The target was a nucleotidyltransferase family protein from unclassified Lentisphaerota, possibly a single domain of it.

Target sequence: MPQLNRLTKLSNAIRQMARRHNVAKVYVFGSCARGEENAESDIDILVEPNDQASLFDFMNLQDDLENLLQSKVDLVSKRGLHPYIKDDILKEAIEL

Starting nanobody, numbered sequentially along the chain: QVQLVESGGGLVQAGGSLRLSCAASGFTYDNAIDWWYRQAPGKEREWVAAIQTGDGDTWYADSVKGRFTISRDNAKNTVYLQMNSLKPEDTAVYYCNVVIEGPDGPDEDYWGQGTQVTVSA

Predicted starting complex, target first:
Amino acid sequence: MPQLNRLTKLSNAIRQMARRHNVAKVYVFGSCARGEENAESDIDILVEPNDQASLFDFMNLQDDLENLLQSKVDLVSKRGLHPYIKDDILKEAIEL
Amino acid sequence: QVQLVESGGGLVQAGGSLRLSCAASGFTYDNAIDWWYRQAPGKEREWVAAIQTGDGDTWYADSVKGRFTISRDNAKNTVYLQMNSLKPEDTAVYYCNVVIEGPDGPDEDYWGQGTQVTVSA
């Protein structure tokens, strides 16, 4: 729960960073979204890129988020989700 | 007319200090974030520091943490960047930025014209 509250407080900053890297929407999922994280948990971030996004945008956004959040961030694109797991991830994802 | 105007840049020796100011006019905002960005020649623009309007929470890029301090004077509608222990790597044009989030439309993104900071060895 603490990381979700922190992510919610930072949601405006996170969205602004994402838009600068061609990412239209940002979600948290995984243990942080379920309130099951510990101090060593990575922050799982799902992104919905726009048509202009590149791999450099994702790499740069991951770096910016890790710097802002002072935590390891696992960044996953919505476009790259396997159909079998996509619905499960989207059900728990919380839009920032 | 909305304007952001930076000031306070200049030439300084390594180890020195500068204080940048960014005065906003023509609008007021709450629940927004003031950003300082910088851009060195041949590099992409990068964020440096941010402060949330209202509660005053601050964030810093790793490269400046402990050396730079962002602050805001709400009465003057002005944001500051105190830069201490300056290094030649801090040489850049510094920009202030405010993003006003639109509830149903695109965000409005305001930038100043930039102020040059040059740190000599």
């Amino acid at each position: 729960m603490p990381q979700l509250n922190r992510l919610t407080k930072l949601s405006n900053a996170i969205r602004q960073m994402a838009r600068r890297h061609n990412v239209a929407k940002v979600y948290v999922f995984g243990s942080c979204a379920r309130g099951e994280e510990n101090a060593e948990s990575d922050i799982d971030i799902l992104v919905e890129p726009n048509d202009q996004a590149s791999l450099f945008d994702f790499m740069n956004l991951q770096d910016d988020l890790e710097n802002l959040l002072q935590s390891k961030v696992d960044l996953v694109s919505k476009r790259g989700l396997h159909p079998y797991i996509k619905d499960d991830i989207l059900k728990e994802a919380i839009e920032l | 007319q909305v304007q952001l105007v930076e000031s306070g840049g200049g030439l300084v020796q390594a180890g020195g200090s500068l204080r940048l100011s960014c005065a906003a006019s023509g609008f007021t905002y709450d629940n927004a974030i003031d950003w300082w960005y910088r851009q060195a020649p041949g590099k992409e623009r990068e964020w440096v520091a941010a402060i949330q309007t209202g509660d005053g929470d601050t964030w810093y890029a790793d490269s400046v943490k402990g050396r730079f301090t962002i602050s805001r004077d709400n009465a003057k509608n002005t944001v500051y960047l105190q830069m201490n222990s300056l290094k030649p790597e801090d040489t850049a044009v510094y920009y202030c930025n405010v993003v006003i989030e639109g509830p149903d439309g695109p965000d409005e993104d305001y930038w100043g014209q930039g102020t040059q900071v040059t740190v000599s060895a």

All structures, and all judgments of whether a mutation helped binding, were computed rather than measured.

The first trial made Glu101Ala in the binder's CDR3, which decreased its predicted affinity for the target. Glu101 had formed a salt bridge with target Arg15. Alanine has neither the charge nor the reach for that pairing, which may explain why the variant could not be placed reliably on the target. The starting design remained the template.

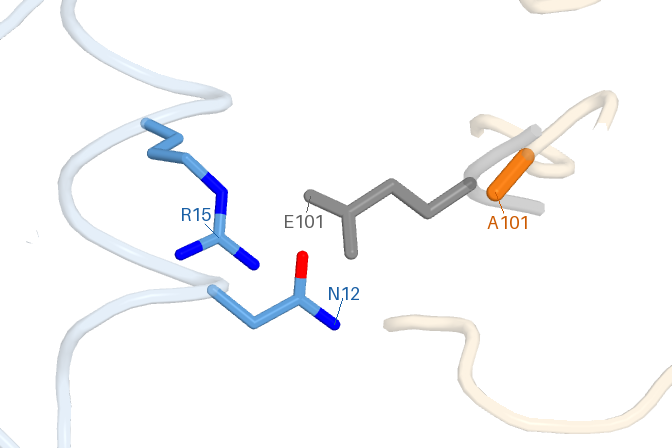
Glu101Ala near target Asn12 and Arg15, with the old side chain gray, the new one orange and target residues blue. These views use one predicted model apiece and draw its polar contacts as dashes; the text counts only contacts that most of the models share.

Relative to the template, Asp57Phe in CDR2 with Val99Ile in CDR3 did not appreciably alter the predicted association. Phe57 gave up a salt bridge with target Lys9 and only grazed Leu10. Ile99 kept valine's packing against target Gln16 and also reached Arg20. A loss and a gain may have cancelled, or both may have been minor. Neither mutation was kept.

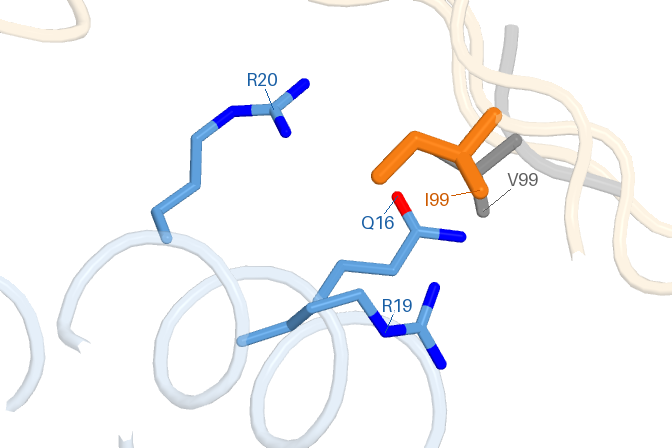
Val99Ile with target Gln16, Arg19 and Arg20.

Carrying Asp57Glu alone, the modelled complex appeared about as stable as the template. Glutamate preserved the salt bridge with target Lys9 and, being one methylene longer, also packed against it. The extra contact brought no evident benefit, and the template was unchanged.

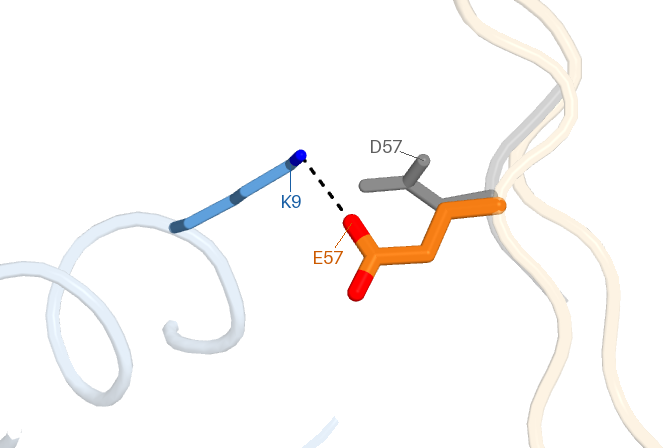
Asp57Glu beside target Lys9.

In the binder's CDR1, Trp35Leu lowered the predicted affinity. Trp35 had lain against Ala13, Gln16 and Met17 on a target helix and hydrogen-bonded to Gln16. Leucine is smaller and has no side-chain donor, so it probably could not replace those contacts in this design. The model gave no dependable binding mode, and Trp35 stayed.

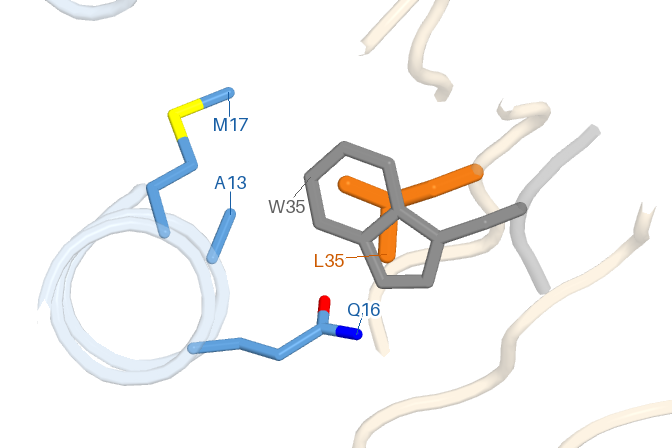
Trp35Leu facing target Ala13, Gln16 and Met17.

Asp57Glu together with Asn97Ser in CDR3 greatly strengthened the predicted association. Glu57 retained the salt bridge with target Lys9, and Ser97 hydrogen-bonded to target Arg20 as asparagine had, so the contacts alone did not explain the gain. Since Asp57Glu had been neutral by itself, the serine was the likelier cause, alone or in concert with Glu57. Its shorter side chain may have made the same bond with less crowding. This double mutant became the template.

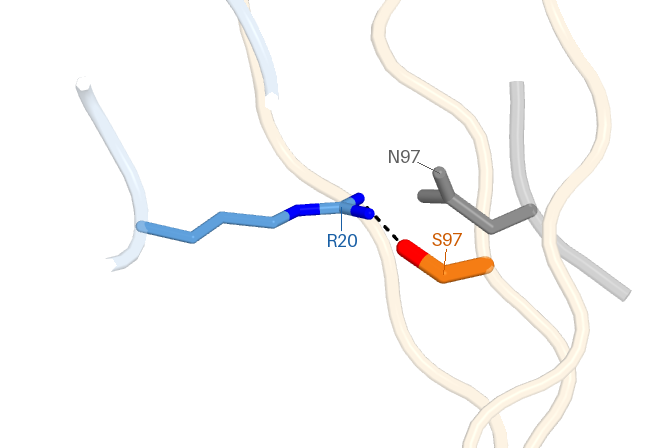
Asn97Ser next to target Arg20.

With Ser97Leu and Asp107Ile, both in CDR3, the modelled complex appeared less stable than the template. Leu97 lost the hydrogen bond to target Arg20 and hardly met that residue, while Ile107 replaced a salt bridge to target Arg19 with simple packing. Both arginines thus lost a polar partner, a plausible cost that could not be assigned to either mutation alone. The pair was dropped.

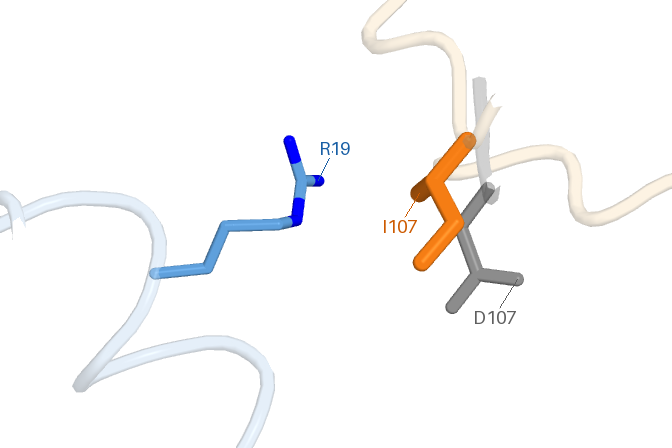
Asp107Ile beside target Arg19.

The CDR3 mutations Ser97Trp and Val99Glu sharply decreased the binder's predicted affinity. Trp97 packed against target Gln16 and Arg20 in place of serine's hydrogen bond, and Glu99 stayed against Gln16 while adding a salt bridge to Arg19. Elsewhere in the binder, however, Tyr37 lost its packing on target Arg20, and Asp107 and Asp109 lost their salt bridges to Arg19 and Arg20, respectively. The bulky ring may have displaced one arginine while the new acid competed for the other. The template was retained.

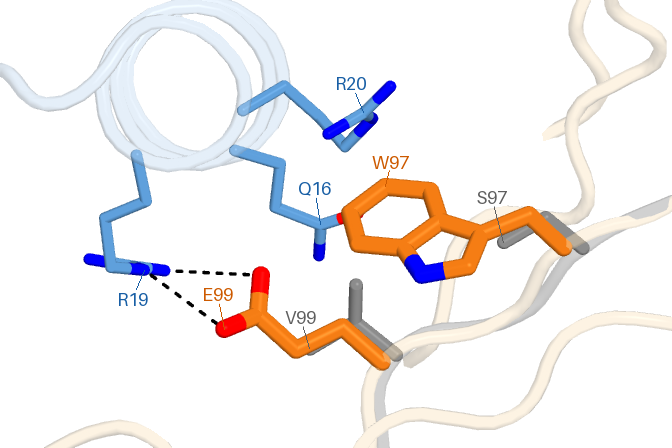
Ser97Trp and Val99Glu among target Gln16, Arg19 and Arg20.

Relative to the template, Glu57Gln in CDR2 with Val98Ala in CDR3 greatly weakened the predicted association. Glu57 had paired with target Lys9, Val98 had only brushed target Arg20, and the variant's position on the target was uncertain. Glutamine removed the charge, but an earlier variant with uncharged Phe57 had held level, so the lost salt bridge was an incomplete explanation. Shrinking Val98 may have disturbed the base of CDR3. Neither mutation was carried forward.

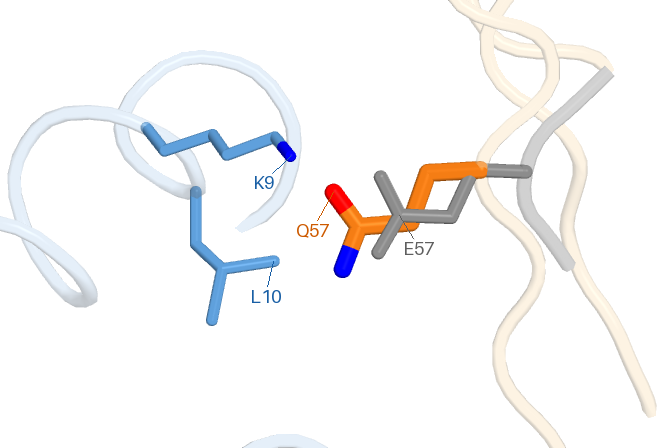
Glu57Gln near target Lys9 and Leu10.

Carrying Ser97Gly and Asp107Leu, the complex was predicted to be far less stable than the template. Glycine removed the hydroxyl that had bonded to target Arg20, and leucine removed the carboxylate that had paired with target Arg19. No trustworthy arrangement of the complex emerged. As with Ser97Leu and Asp107Ile, the result suggested that these arginines needed polar partners, and the pair was discarded.

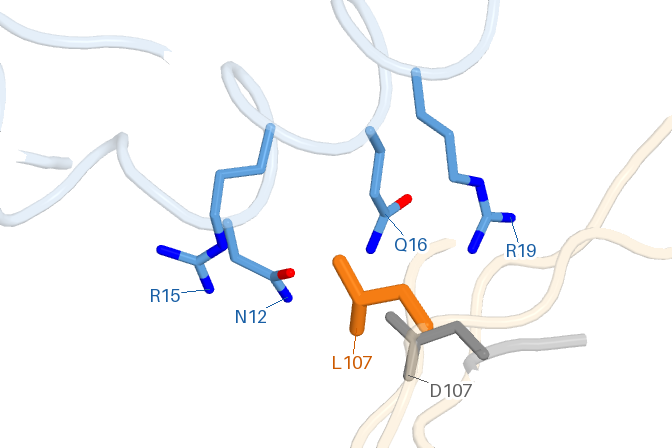
Asp107Leu, laid onto the template's pose, with target Asn12, Arg15, Gln16 and Arg19.

Ser97Gln on its own markedly lowered the binder's predicted affinity. Serine had hydrogen-bonded to target Arg20, whereas the glutamine variant could not be docked with any certainty. Glutamine can also form hydrogen bonds, so polarity was apparently not enough: the site seemed to need a short side chain as well. Ser97 was kept.

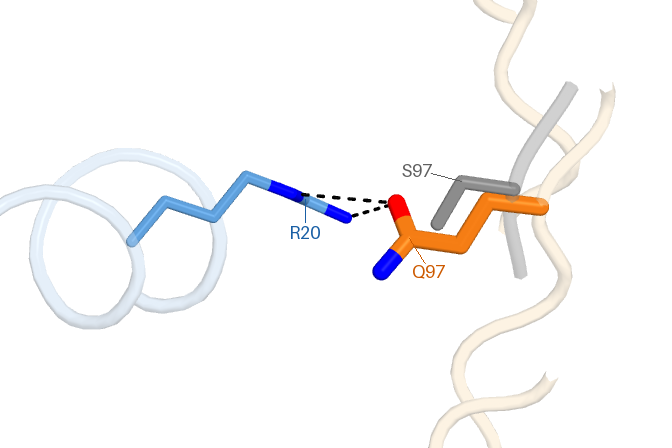
Ser97Gln beside target Arg20.

Trp35Leu, now made on the template containing Glu57 and Ser97, greatly strengthened the predicted association. Trp35 had packed against target Ala13, Gln16, Met17 and Arg20 and hydrogen-bonded to Gln16, while Leu35 made only light contact with Ala13 and Gln16. The surrounding framework contacts shifted. Binder Tyr37 now packed against and hydrogen-bonded to target Gln16, and binder Arg45 gained a backbone hydrogen bond with target Arg20. Binder Trp47, Trp59 and Asp62 lost packing against target Asp64, Leu68 and Asn67, respectively.

Removing the large ring may have let the target helix settle differently against the nanobody. The same mutation had hurt the starting design, so its benefit evidently depended on Ser97, Glu57 or both. This variant became the template.

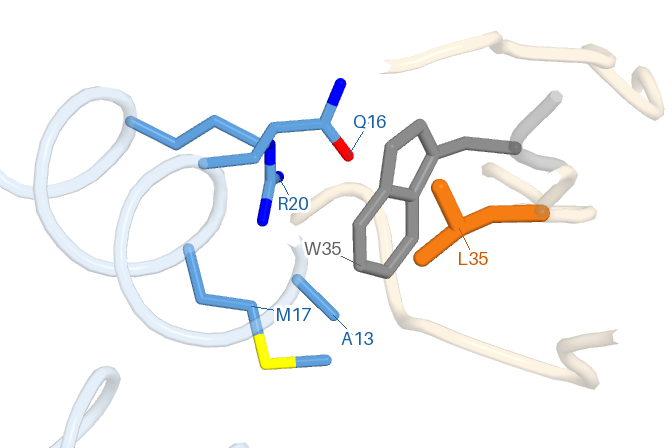
Trp35Leu with target Ala13, Gln16, Met17 and Arg20.

With Gln52Ser in CDR2, the modelled complex appeared about as stable as the template. Gln52 had hydrogen-bonded to the backbone of target Lys9, and the shorter serine only skimmed that residue. The bond therefore seemed to contribute little. The mutation was not adopted.

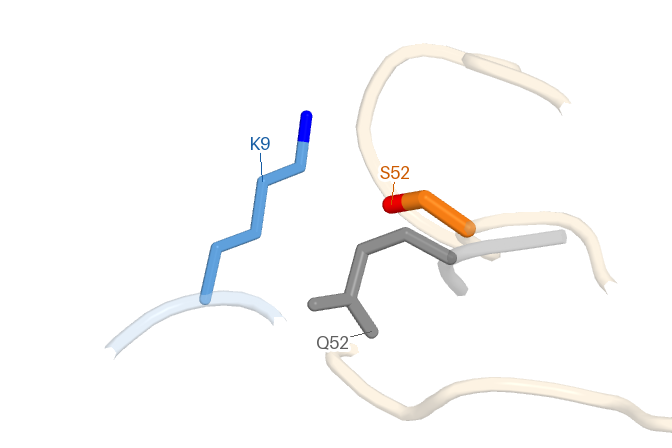
Gln52Ser near target Lys9.

Ala32Gly in CDR1 with Gln52Asn in CDR2 left the binder's predicted affinity essentially unchanged. Gly32 lost alanine's faint contact with target Asn12, and Asn52, like serine, fell short of the backbone bond to target Lys9. Binder Ile33 moved its packing from target Asn12 to Leu10. This part of the interface appeared to absorb small changes, and the template stood.

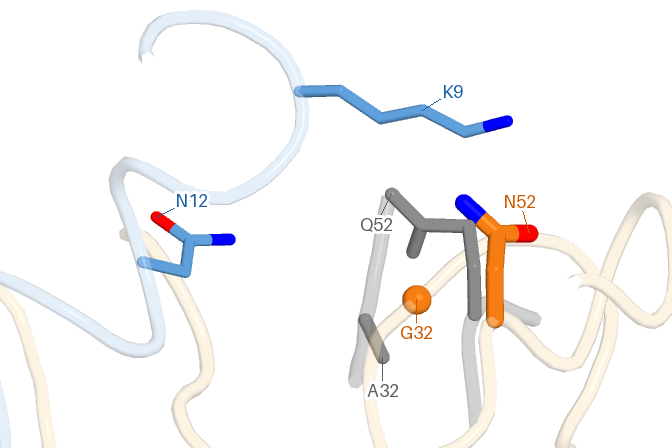
Ala32Gly and Gln52Asn with target Lys9 and Asn12.

Relative to the template, Gln52Asn with Gly102Tyr in CDR3 made no clear difference to the predicted association. Asn52 again touched target Lys9 only lightly. Neither glycine nor tyrosine at position 102 made a lasting contact with the target, so the added ring apparently found no partner there. This pair was also set aside.

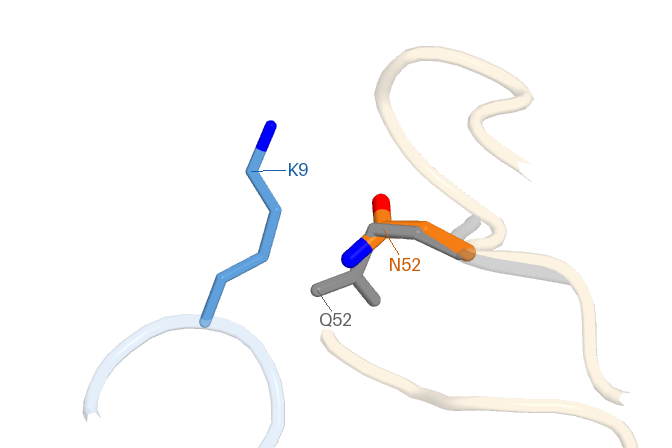
Gln52Asn beside target Lys9.

Carrying Leu35His and Ser97Leu, the modelled complex appeared much less stable than the template. In that template, Leu35 lay lightly against target Ala13 and Gln16, and Ser97 hydrogen-bonded to Gln16 rather than Arg20. The variant had no well-defined placement. Leucine could not supply serine's bond, and histidine put a polar ring in an aliphatic residue's place, so either could have spoiled the fit around target Gln16. Both were rejected.

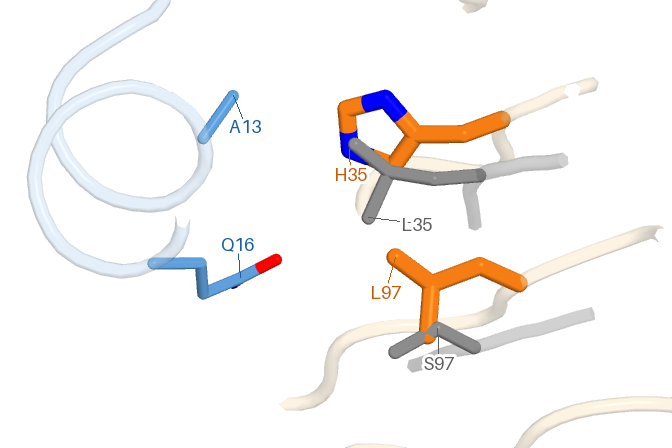
Leu35His and Ser97Leu near target Ala13 and Gln16.

Within the binder, Thr53Val in CDR2 with Gly102Tyr increased the predicted affinity. Neither position held a persistent target contact before or after, but binder Glu101 gained a hydrogen bond to target Asn12. The effect was presumably indirect, perhaps through the shape of the loops. Gly102Tyr had brought no gain alongside Gln52Asn, but Thr53Val was never tried alone, so the credit belonged to the pair. Both entered the template.

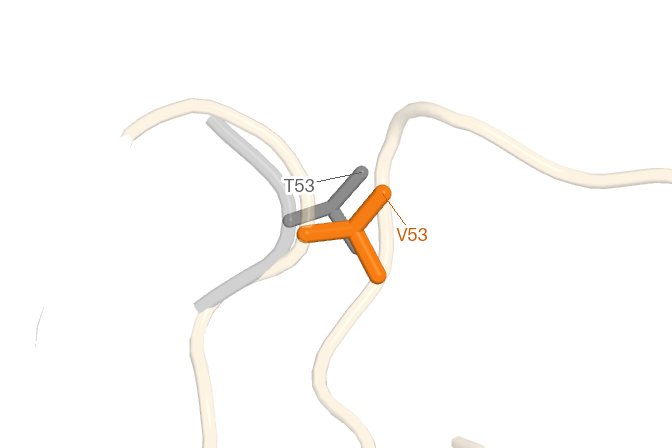
Thr53Val, with no target residue close enough to be drawn.

Trp59Gly in CDR2 with Glu101Ser in CDR3 greatly weakened the predicted association. Trp59 had packed against target Lys9 and Leu10, contacts that glycine lost. Ser101 still hydrogen-bonded to target Arg15, but lacked glutamate's salt bridge to it and its bond to Asn12. Binder Gln52 regained a bond to the backbone of target Lys9, evidently too little to compensate. Both losses plausibly mattered, and the one at position 101 echoed Glu101Ala. The template was kept.

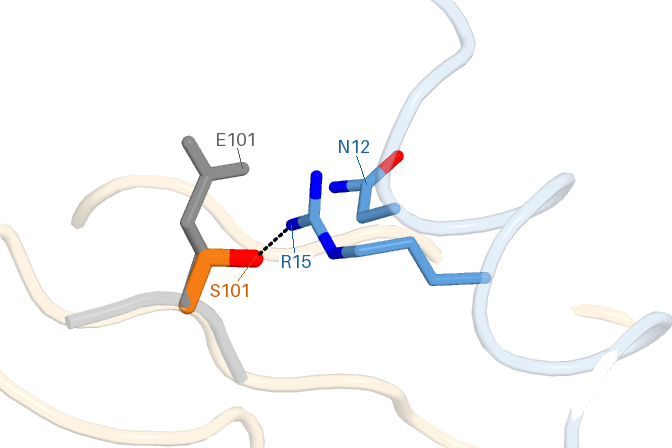
Glu101Ser with target Asn12 and Arg15.

The best design carried Trp35Leu, Thr53Val, Asp57Glu, Asn97Ser and Gly102Tyr. It was predicted to bind far better than the starting nanobody, and its interface was modelled with confidence.

Final sequence: QVQLVESGGGLVQAGGSLRLSCAASGFTYDNAIDLWYRQAPGKEREWVAAIQVGDGETWYADSVKGRFTISRDNAKNTVYLQMNSLKPEDTAVYYCSVVIEYPDGPDEDYWGQGTQVTVSA

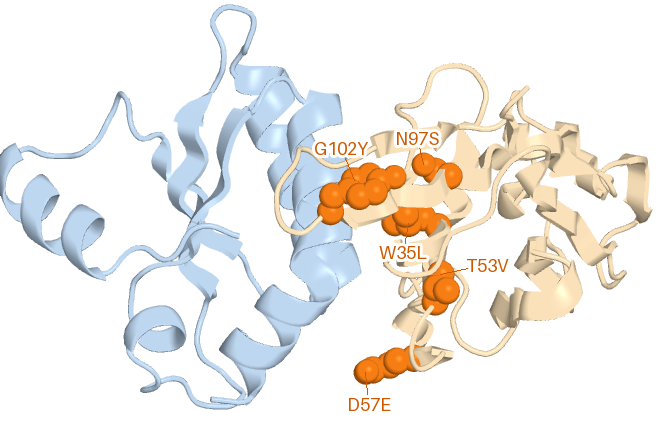
The whole final complex, with the target pale blue, the binder pale orange and side chains that differ from the start as orange spheres.

The predictions favored a binder that met the target's positively charged helical face with acidic side chains. Binder Glu101 paired with target Arg15, Asp107 with Arg15 and Arg19, and Asp109 with Arg19. Binder Asp55 and Glu57 paired with target Lys9, although the charge at position 57 seemed less essential.

Around target Gln16, the predictions favored a short polar residue at binder position 97, with serine the best tried, and then leucine over tryptophan at 35. Binder Tyr37, Ser97 and Asp109 hydrogen-bonded to that glutamine, and Val99 packed against it. Aromatic residues supplied much of the remaining packing: binder Tyr37 and Trp111 against target Gln16 and Arg20, Trp47 against Met17, Asn67 and Leu68, and Trp59 against Lys9 and Leu10. Binder Tyr60, Asp62 and Lys65 hydrogen-bonded to Gln70 in a target loop.

Binder positions 32 and 52 tolerated smaller residues, and Val53 with Tyr102 helped without touching the target. The predictions argued against removing the acid at 101 or lengthening the side chain at 97. On the evidence of double mutants only, they also disfavored bulky residues or glycine at 97, hydrophobic residues at 107, histidine at 35, glycine at 59, and Gln57 combined with Ala98.